# Reading a nanobody interface on a Ligilactobacillus minor capsid protein

The target is a minor capsid protein from Ligilactobacillus, or possibly one domain of it: MMPLVSRKLCKQSISLLKESAKKDRFGKSVTTTTGTEIKNVLVQEQTIYSGTNDNRQVTANAVAFLFDKISSPMPQLDRHSVGKKIEYHGQQWTITNLVTNYYPTNPNKVFSYEIEVL

The starting binder is a 123-residue nanobody: QVQLQESGGGLVQAGGSLRLSCTASGRTSGTKVMGWFRQAPGKDREFVAAIIWRVGASDNAGSVKGRFTISRDNAKNTVYLQMNSLKPEDTAVYYCAAVDFYSMFNEGDYQYWGQGTQVTVSS

Backbone model:
Amino acid sequence: MMPLVSRKLCKQSISLLKESAKKDRFGKSVTTTTGTEIKNVLVQEQTIYSGTNDNRQVTANAVAFLFDKISSPMPQLDRHSVGKKIEYHGQQWTITNLVTNYYPTNPNKVFSYEIEVL
Amino acid sequence: QVQLQESGGGLVQAGGSLRLSCTASGRTSGTKVMGWFRQAPGKDREFVAAIIWRVGASDNAGSVKGRFTISRDNAKNTVYLQMNSLKPEDTAVYYCAAVDFYSMFNEGDYQYWGQGTQVTVSS
């Protein structure tokens, strides 16, 4: 089996949102939002906590998993993606954390992303 | 650096149930997938079920679909295999395994293995 993760677990879609500013004929900034749809994503809505025993804080309410060779298109994400937004089920979510996993045999090739959102 | 300990095996009559447990210890923070494999006498070891540790998403081999359920308890670092409607062909040594990578099905990708627990299903 070529895929390492079950494709049947990855049946959802998200859109990565990009905001761009451009100026109208009067020089006023107008913000335009575009989305790139990523198919075959595993999304789980769950509360994710971080912090110590006495001061745990909610840091995510969903995680989106993107897997190479399953999720399409596979984006390039890094720490600068934190703070940007995704759209899932008609709602916008803010990326609060990103975990990047690489292939064991090639530490420069991304195998998966875990996108934590609120 | 990860140690796995299975428990819950034994002798059971056909149609019965057992629940296997596998507790992980050591440096478990990197674990991405845990799974169960089994080996019947004279046969190759085969995939039974696996679970993505962080979110609990799982998949089973077709031969056990609808009868076996894998689950986990993150607080106890434990994965379970609930085996219902057991058949004599389920007789095998059951092995717990773990891997620090998102690979669910390939035996050769699993890095850590338990010693195995015998399950015997009598007719």
């Amino acid at each position: 089996m070529m895929p390492l993760v079950s494709r049947k677990l990855c049946k959802q879609s998200i859109s990565l949102l990009k905001e761009s500013a451009k100026k109208d004929r009067f020089g006023k900034s107008v913000t335009t939002t575009t989305g790139t749809e990523i198919k075959n994503v595993l999304v789980q809505e769950q509360t994710i906590y971080s912090g110590t025993n006495d001061n745990r804080q909610v840091t995510a309410n969903a995680v989106a998993f993107l897997f190479d060779k399953i999720s399409s298109p596979m984006p390039q994400l890094d720490r600068h993606s934190v703070g940007k937004k995704i759209e899932y089920h008609g709602q916008q979510w803010t990326i609060t954390n990103l975990v990047t996993n690489y292939y064991p045999t090639n530490p420069n090739k991304v195998f998966s992303y875990e996108i934590e959102v609120l | 650096q990860v140690q796995l300990q299975e428990s819950g095996g034994g002798l059971v009559q056909a149609g019965g149930s057992l629940r296997l447990s596998c507790t992980a210890s050591g440096r478990t923070s990197g674990t991405k997938v845990m799974g169960w494999f089994r080996q019947a006498p004279g046969k190759d070891r085969e995939f039974v079920a696996a679970i993505i540790w962080r979110v609990g998403a799982s998949d089973n081999a077709g031969s056990v679909k609808g009868r076996f359920t894998i689950s986990r308890d993150n607080a106890k670092n434990t994965v379970y295999l609930q085996m219902n409607s057991l058949k004599p062909e389920d007789t095998a040594v059951y092995y717990c395994a773990a891997v620090d990578f998102y690979s669910m099905f390939n035996e050769g990708d699993y890095q850590y293995w338990g010693q195995g627990t015998q399950v015997t299903v009598s007719s």

The site combines the target's N-terminal segment, including Leu4, Lys8 and Leu9, with strands bearing an aromatic patch (Phe65, Phe67, Phe111) and an acidic pair (Glu114, Glu116). The nanobody reaches it through two binding loops, CDR2 and CDR3. Numbering runs sequentially along each chain, without an antibody scheme.

All structures and binding effects here are computed, not measured. Each mutant is made from the incumbent, the best binder so far, and mutations always refer to the binder.

## CDR2 and its surroundings

When Arg54Lys is introduced into the starting design, predicted binding improves. Both side chains form salt bridges with the target's acidic pair. Lysine gives up packing against target Glu116 but meets Ile48 and Phe65 and adds a backbone hydrogen bond to Gln46, while binder Lys32 gains a salt bridge to target Glu114. Lysine may simply fit the same charge in better. This mutant becomes the incumbent.

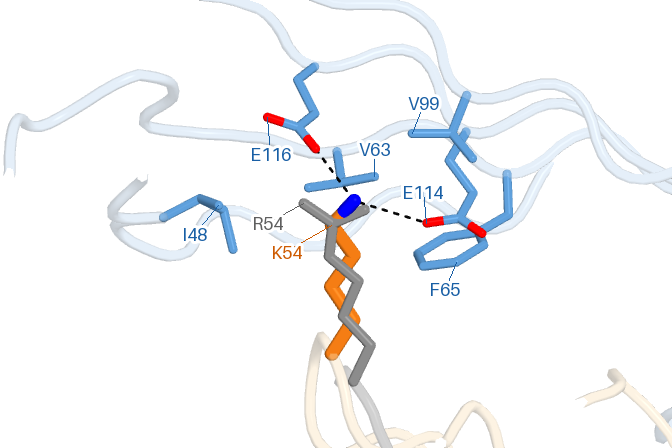
Arg54Lys near target Phe65, Glu114 and Glu116, with the old side chain gray, the new one orange and target residues blue. Here and below, any dashes link polar atoms that lie close in one sampled model; the text counts only contacts that most of the models share.

With Val55Ala + Asn106Tyr, binding is expected to increase. Alanine keeps target Phe65 and trades Gln44 and Val63 for Leu42. Where asparagine has no lasting partner, tyrosine lies against target Leu4 and hydrogen-bonds to the Met2 backbone. Either mutation could supply the gain, and both carry forward.

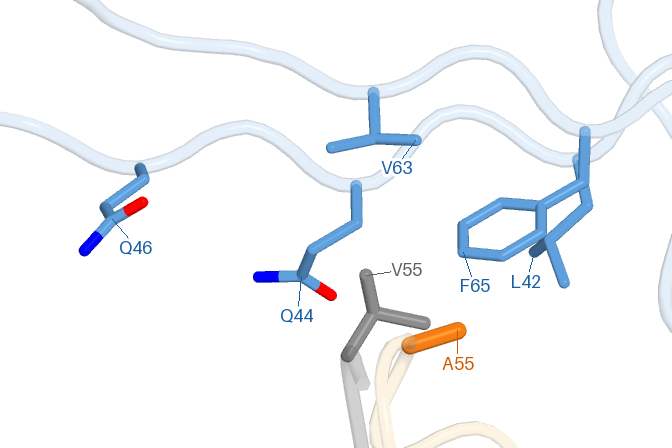
Val55Ala beside target Leu42, Gln44 and Phe65.

Once Gly30Ser + Lys54Leu + Ala55Val + Tyr106Asp is introduced, the modelled interaction weakens sharply. Leucine preserves packing with target Val63 and Phe65 but cannot form salt bridges, and aspartate abandons target Met2 and Leu4. These losses are plausible causes, though neither is isolated. Binder position 30 has no steady contact either way.

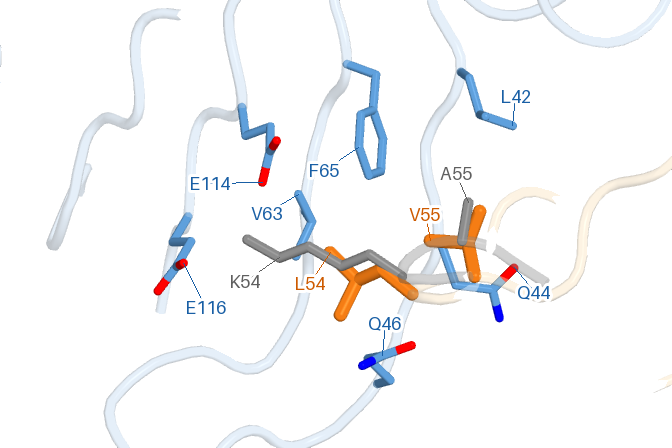
Lys54Leu and Ala55Val among target Leu42, Phe65, Glu114 and Glu116.

For Ala55His + Asp109Val, predicted binding is much lower. Histidine adds target Gln44 and a hydrogen bond to the Val43 backbone, and valine reaches target Met2. However, binder Ala57 loses target Leu9 and binder Phe105 loses target Leu4, suggesting that the new contacts disturb existing ones.

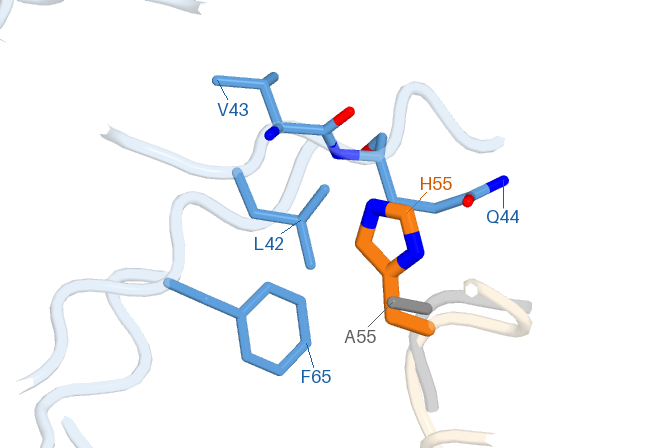
Ala55His with target Leu42, Val43, Gln44 and Phe65.

Lys54Arg + Ser58Pro + Asp59Leu + Tyr106Ile renders the binder less sticky in the model. Arginine retains both salt bridges, but leucine forfeits aspartate's hydrogen bond to target Ser6 and salt bridge to Lys8. Isoleucine loses the bond to target Met2 and only grazes Leu4. The missing polar contacts may explain the decline.

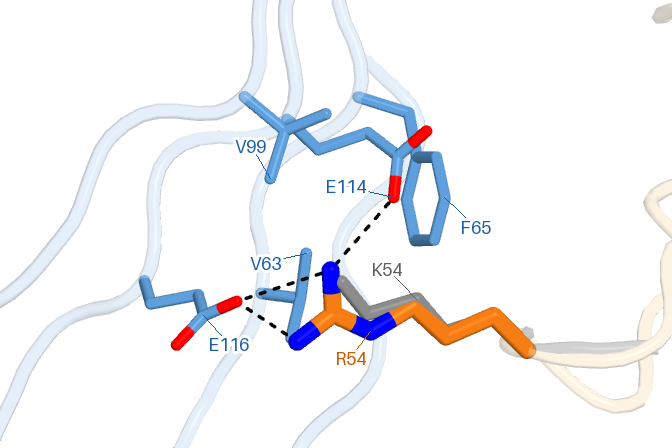
Lys54Arg near target Val63, Phe65, Glu114 and Glu116.

## CDR3 and the aromatic patch

Next comes Phe101Trp + Tyr102Arg, and predicted binding worsens greatly. In the incumbent, Phe101 rests against target Leu4, Pro104 and Phe111, and Tyr102 against the aromatic patch. The mutant cannot be placed reliably, so crowding by tryptophan or a poorly accommodated charge remain conjectures.

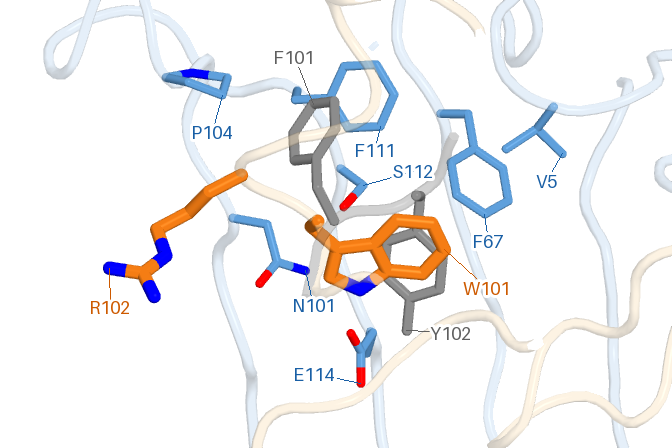
Phe101Trp and Tyr102Arg, laid onto the earlier pose, near target Phe67, Pro104 and Phe111.

When Ser58Phe + Tyr102Phe enters the incumbent, predicted binding holds about steady. Binder position 58 still only brushes target Leu9. Binder Phe102 keeps the ring's packing without the hydrogen bond to target Glu114, suggesting that the hydroxyl is dispensable, although new bonds from binder Lys54 and Arg72 to target Gln46 may compensate. The incumbent stays.

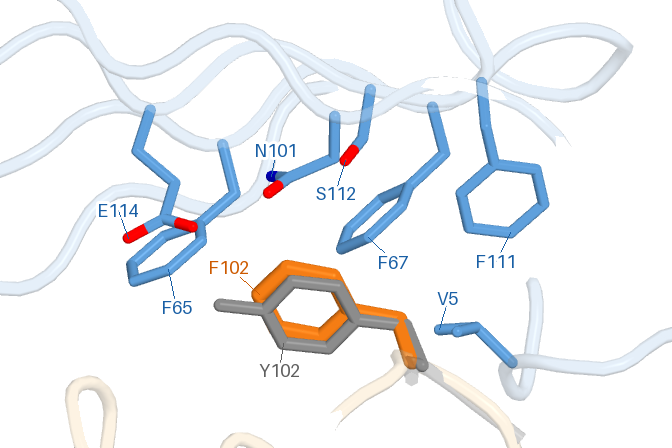
Tyr102Phe among target Phe65, Phe67, Phe111 and Glu114.

With Tyr102Val alone, binding is expected to decrease steeply, and no dependable pose emerges. Valine is hydrophobic, but probably too short to span the three target phenylalanines as a ring does.

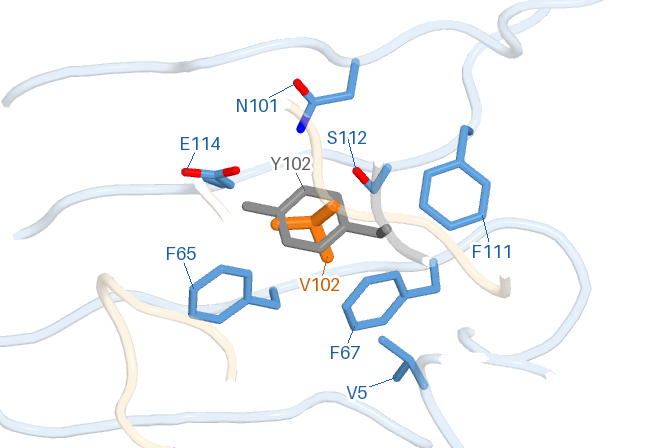
Tyr102Val with target Phe65, Phe67 and Phe111.

Once Ser58Tyr + Met104Phe is introduced, the computed interaction weakens. Tyrosine remains peripheral, and phenylalanine retains methionine's backbone hydrogen bond to target Leu4 and packing with Val5 and Leu9. Elsewhere, binder Ala55 loses target Leu42, and binder Lys65 approaches the like-charged target Lys8. The local contacts do not explain the decline, which may reflect a shifted fit.

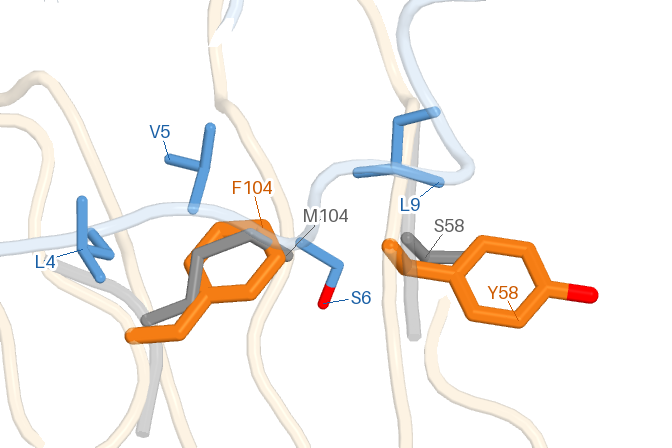
Met104Phe and Ser58Tyr with target Leu4, Val5 and Leu9.

For Trp53Val + Asp100Arg + Tyr102Phe + Glu107Pro, predicted binding is higher. Phenylalanine again keeps the aromatic packing, and binder Lys54 gains a backbone hydrogen bond to target Gln46. The other three positions lack steady target contacts before and after, so the cause is unclear; altered charge or loop shape might contribute. All four mutations join the incumbent.

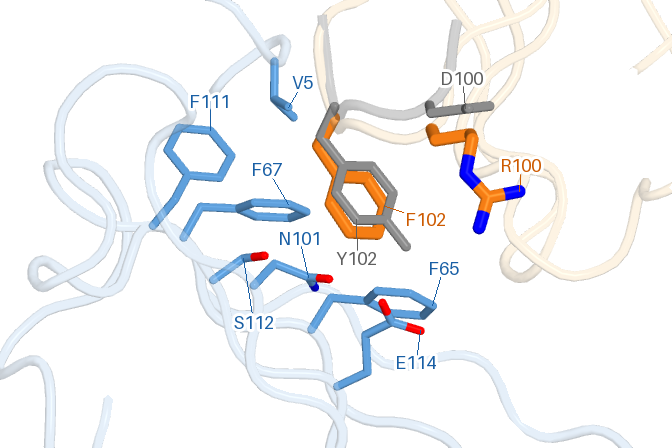
Tyr102Phe and Asp100Arg, shown with target Phe65, Phe67, Phe111 and Glu114.

## Contacts across both loops

Ala55His + Ser58Lys + Phe101Val + Tyr106Phe makes the modelled binder far less sticky, leaving its placement uncertain. The mutations enlarge the side chain facing target Leu42, shrink the one facing Pro104 and remove the hydroxyl from the one facing Met2. Their effects cannot be separated.

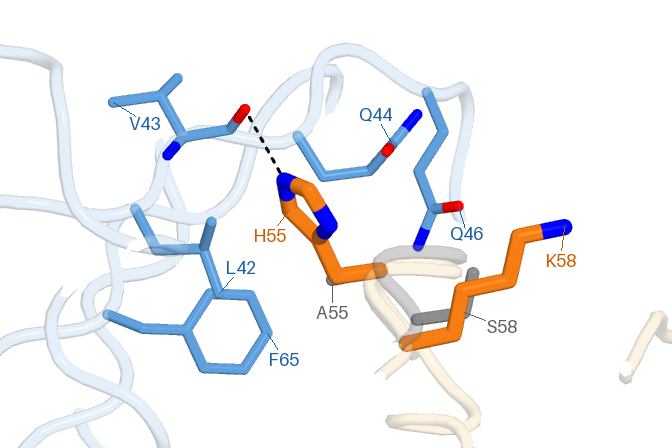
Ala55His and Ser58Lys with target Leu42, Gln44 and Phe65.

Turning to Phe101Pro, predicted binding worsens markedly. Proline keeps target Pro104 but loses Leu4 and Phe111. The aromatic ring apparently matters because it bridges the N-terminal segment and the aromatic patch, though proline may also distort the loop.

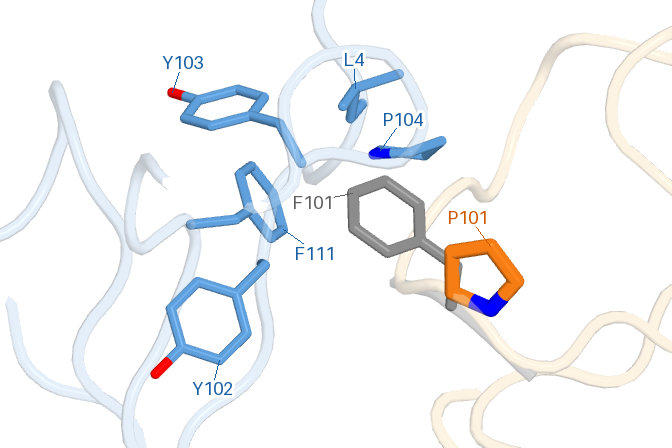
Phe101Pro beside target Leu4, Pro104 and Phe111.

When Lys54His + Ala55Leu + Asp59Asn + Tyr106Leu is introduced, predicted binding declines severely. There is no trustworthy pose to inspect. Histidine is mostly neutral and asparagine uncharged, so the salt bridges to target Glu114, Glu116 and Lys8 are likely casualties.

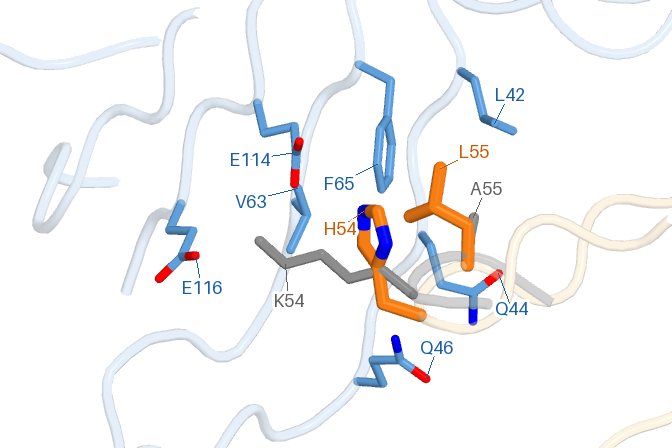
Lys54His and Ala55Leu, laid onto the earlier pose, near target Leu42, Phe65, Glu114 and Glu116.

## Around the target's N-terminal segment

With Met104Asp, binding is expected to fall far below the incumbent's, and the complex cannot be modelled with confidence. Methionine lies against target Val5 and Leu9, where a short, charged side chain would probably shed water without finding a compensating partner.

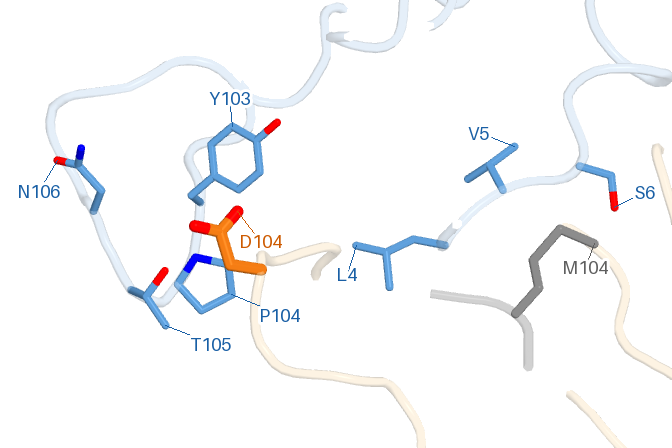
Met104Asp, laid onto the earlier pose, with target Leu4, Val5 and Ser6.

Once Ile52Leu is introduced, the predicted interaction weakens. Isoleucine lightly touches target Val5, Leu9, Leu42, Phe65 and Phe67, whereas leucine misses Val5 and Phe65. Since these side chains are isomers, branching seems to matter even where contact is faint.

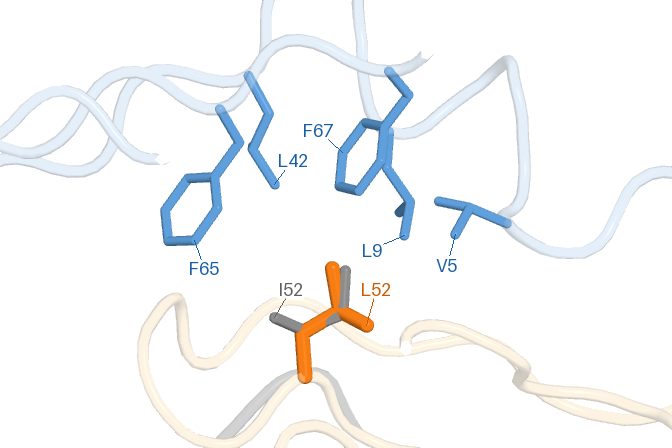
Ile52Leu among target Val5, Leu9, Leu42, Phe65 and Phe67.

For Ser103Gly, computed binding is much lower. Both residues merely skim target Leu4. Binder Tyr106 loses its packing there, while binder Phe102 gains target Val5. These shifts hardly explain so large a drop; glycine's flexibility may loosen CDR3.

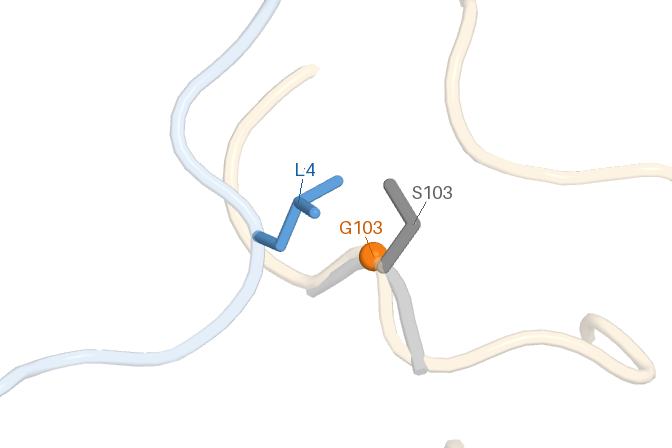
Ser103Gly beside target Leu4.

Ala55Ser + Phe102His + Ser103Phe + Tyr106Trp leaves the binder much less sticky in the prediction. Histidine adds a hydrogen bond to target Ser112, and the new phenylalanine meets target Leu4 and Pro104. Yet serine loses target Leu42, and tryptophan loses target Leu4 and the bond to Met2. Those losses, or a more polar ring in the aromatic patch, may outweigh the gains.

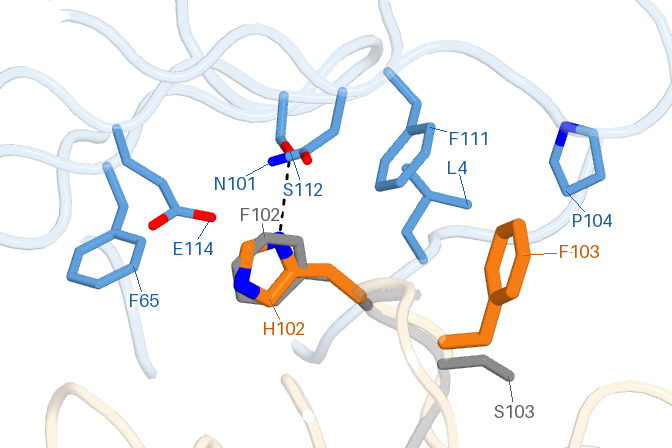
Phe102His and Ser103Phe near target Leu4, Pro104, Phe111 and Ser112.

## The assembled interface

The best design carries Trp53Val + Arg54Lys + Val55Ala + Asp100Arg + Tyr102Phe + Asn106Tyr + Glu107Pro. Its interface is modelled confidently, and it is predicted to bind far better than the start.

Its sequence is: QVQLQESGGGLVQAGGSLRLSCTASGRTSGTKVMGWFRQAPGKDREFVAAIIVKAGASDNAGSVKGRFTISRDNAKNTVYLQMNSLKPEDTAVYYCAAVRFFSMFYPGDYQYWGQGTQVTVSS

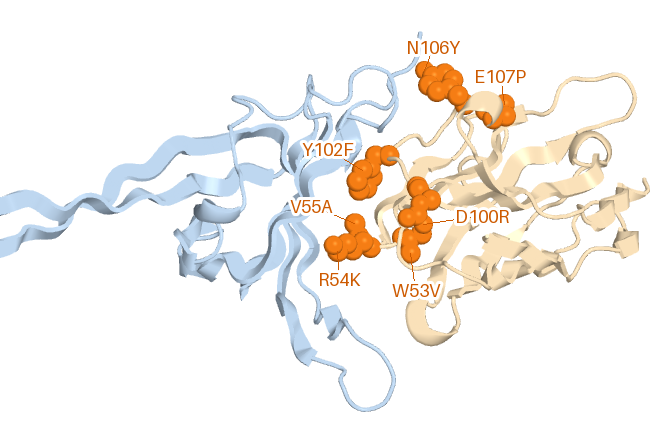
The final complex, with the target pale blue, the binder pale orange and side chains that differ from the start as orange spheres.

The predictions favor a hydrophobic CDR3 surface on the binder: phenylalanine at 101, phenylalanine or tyrosine at 102, and methionine at 104, beside the unmutated Phe105. In CDR2 they favor complementary charges, with Lys54 facing the target's acidic pair and Asp59 facing target Lys8. A small Ala55 and a hydrogen-bonding Tyr106 also suit the binder, although they, like Asp59, are tested only in combinations.

The predictions also favor keeping binder Ile52 and Ser103 despite their light contacts. They argue against replacing the rings at 101 or 102 with small side chains, putting an acid at 104, and combinations that remove the salt bridges or add bulk at 55.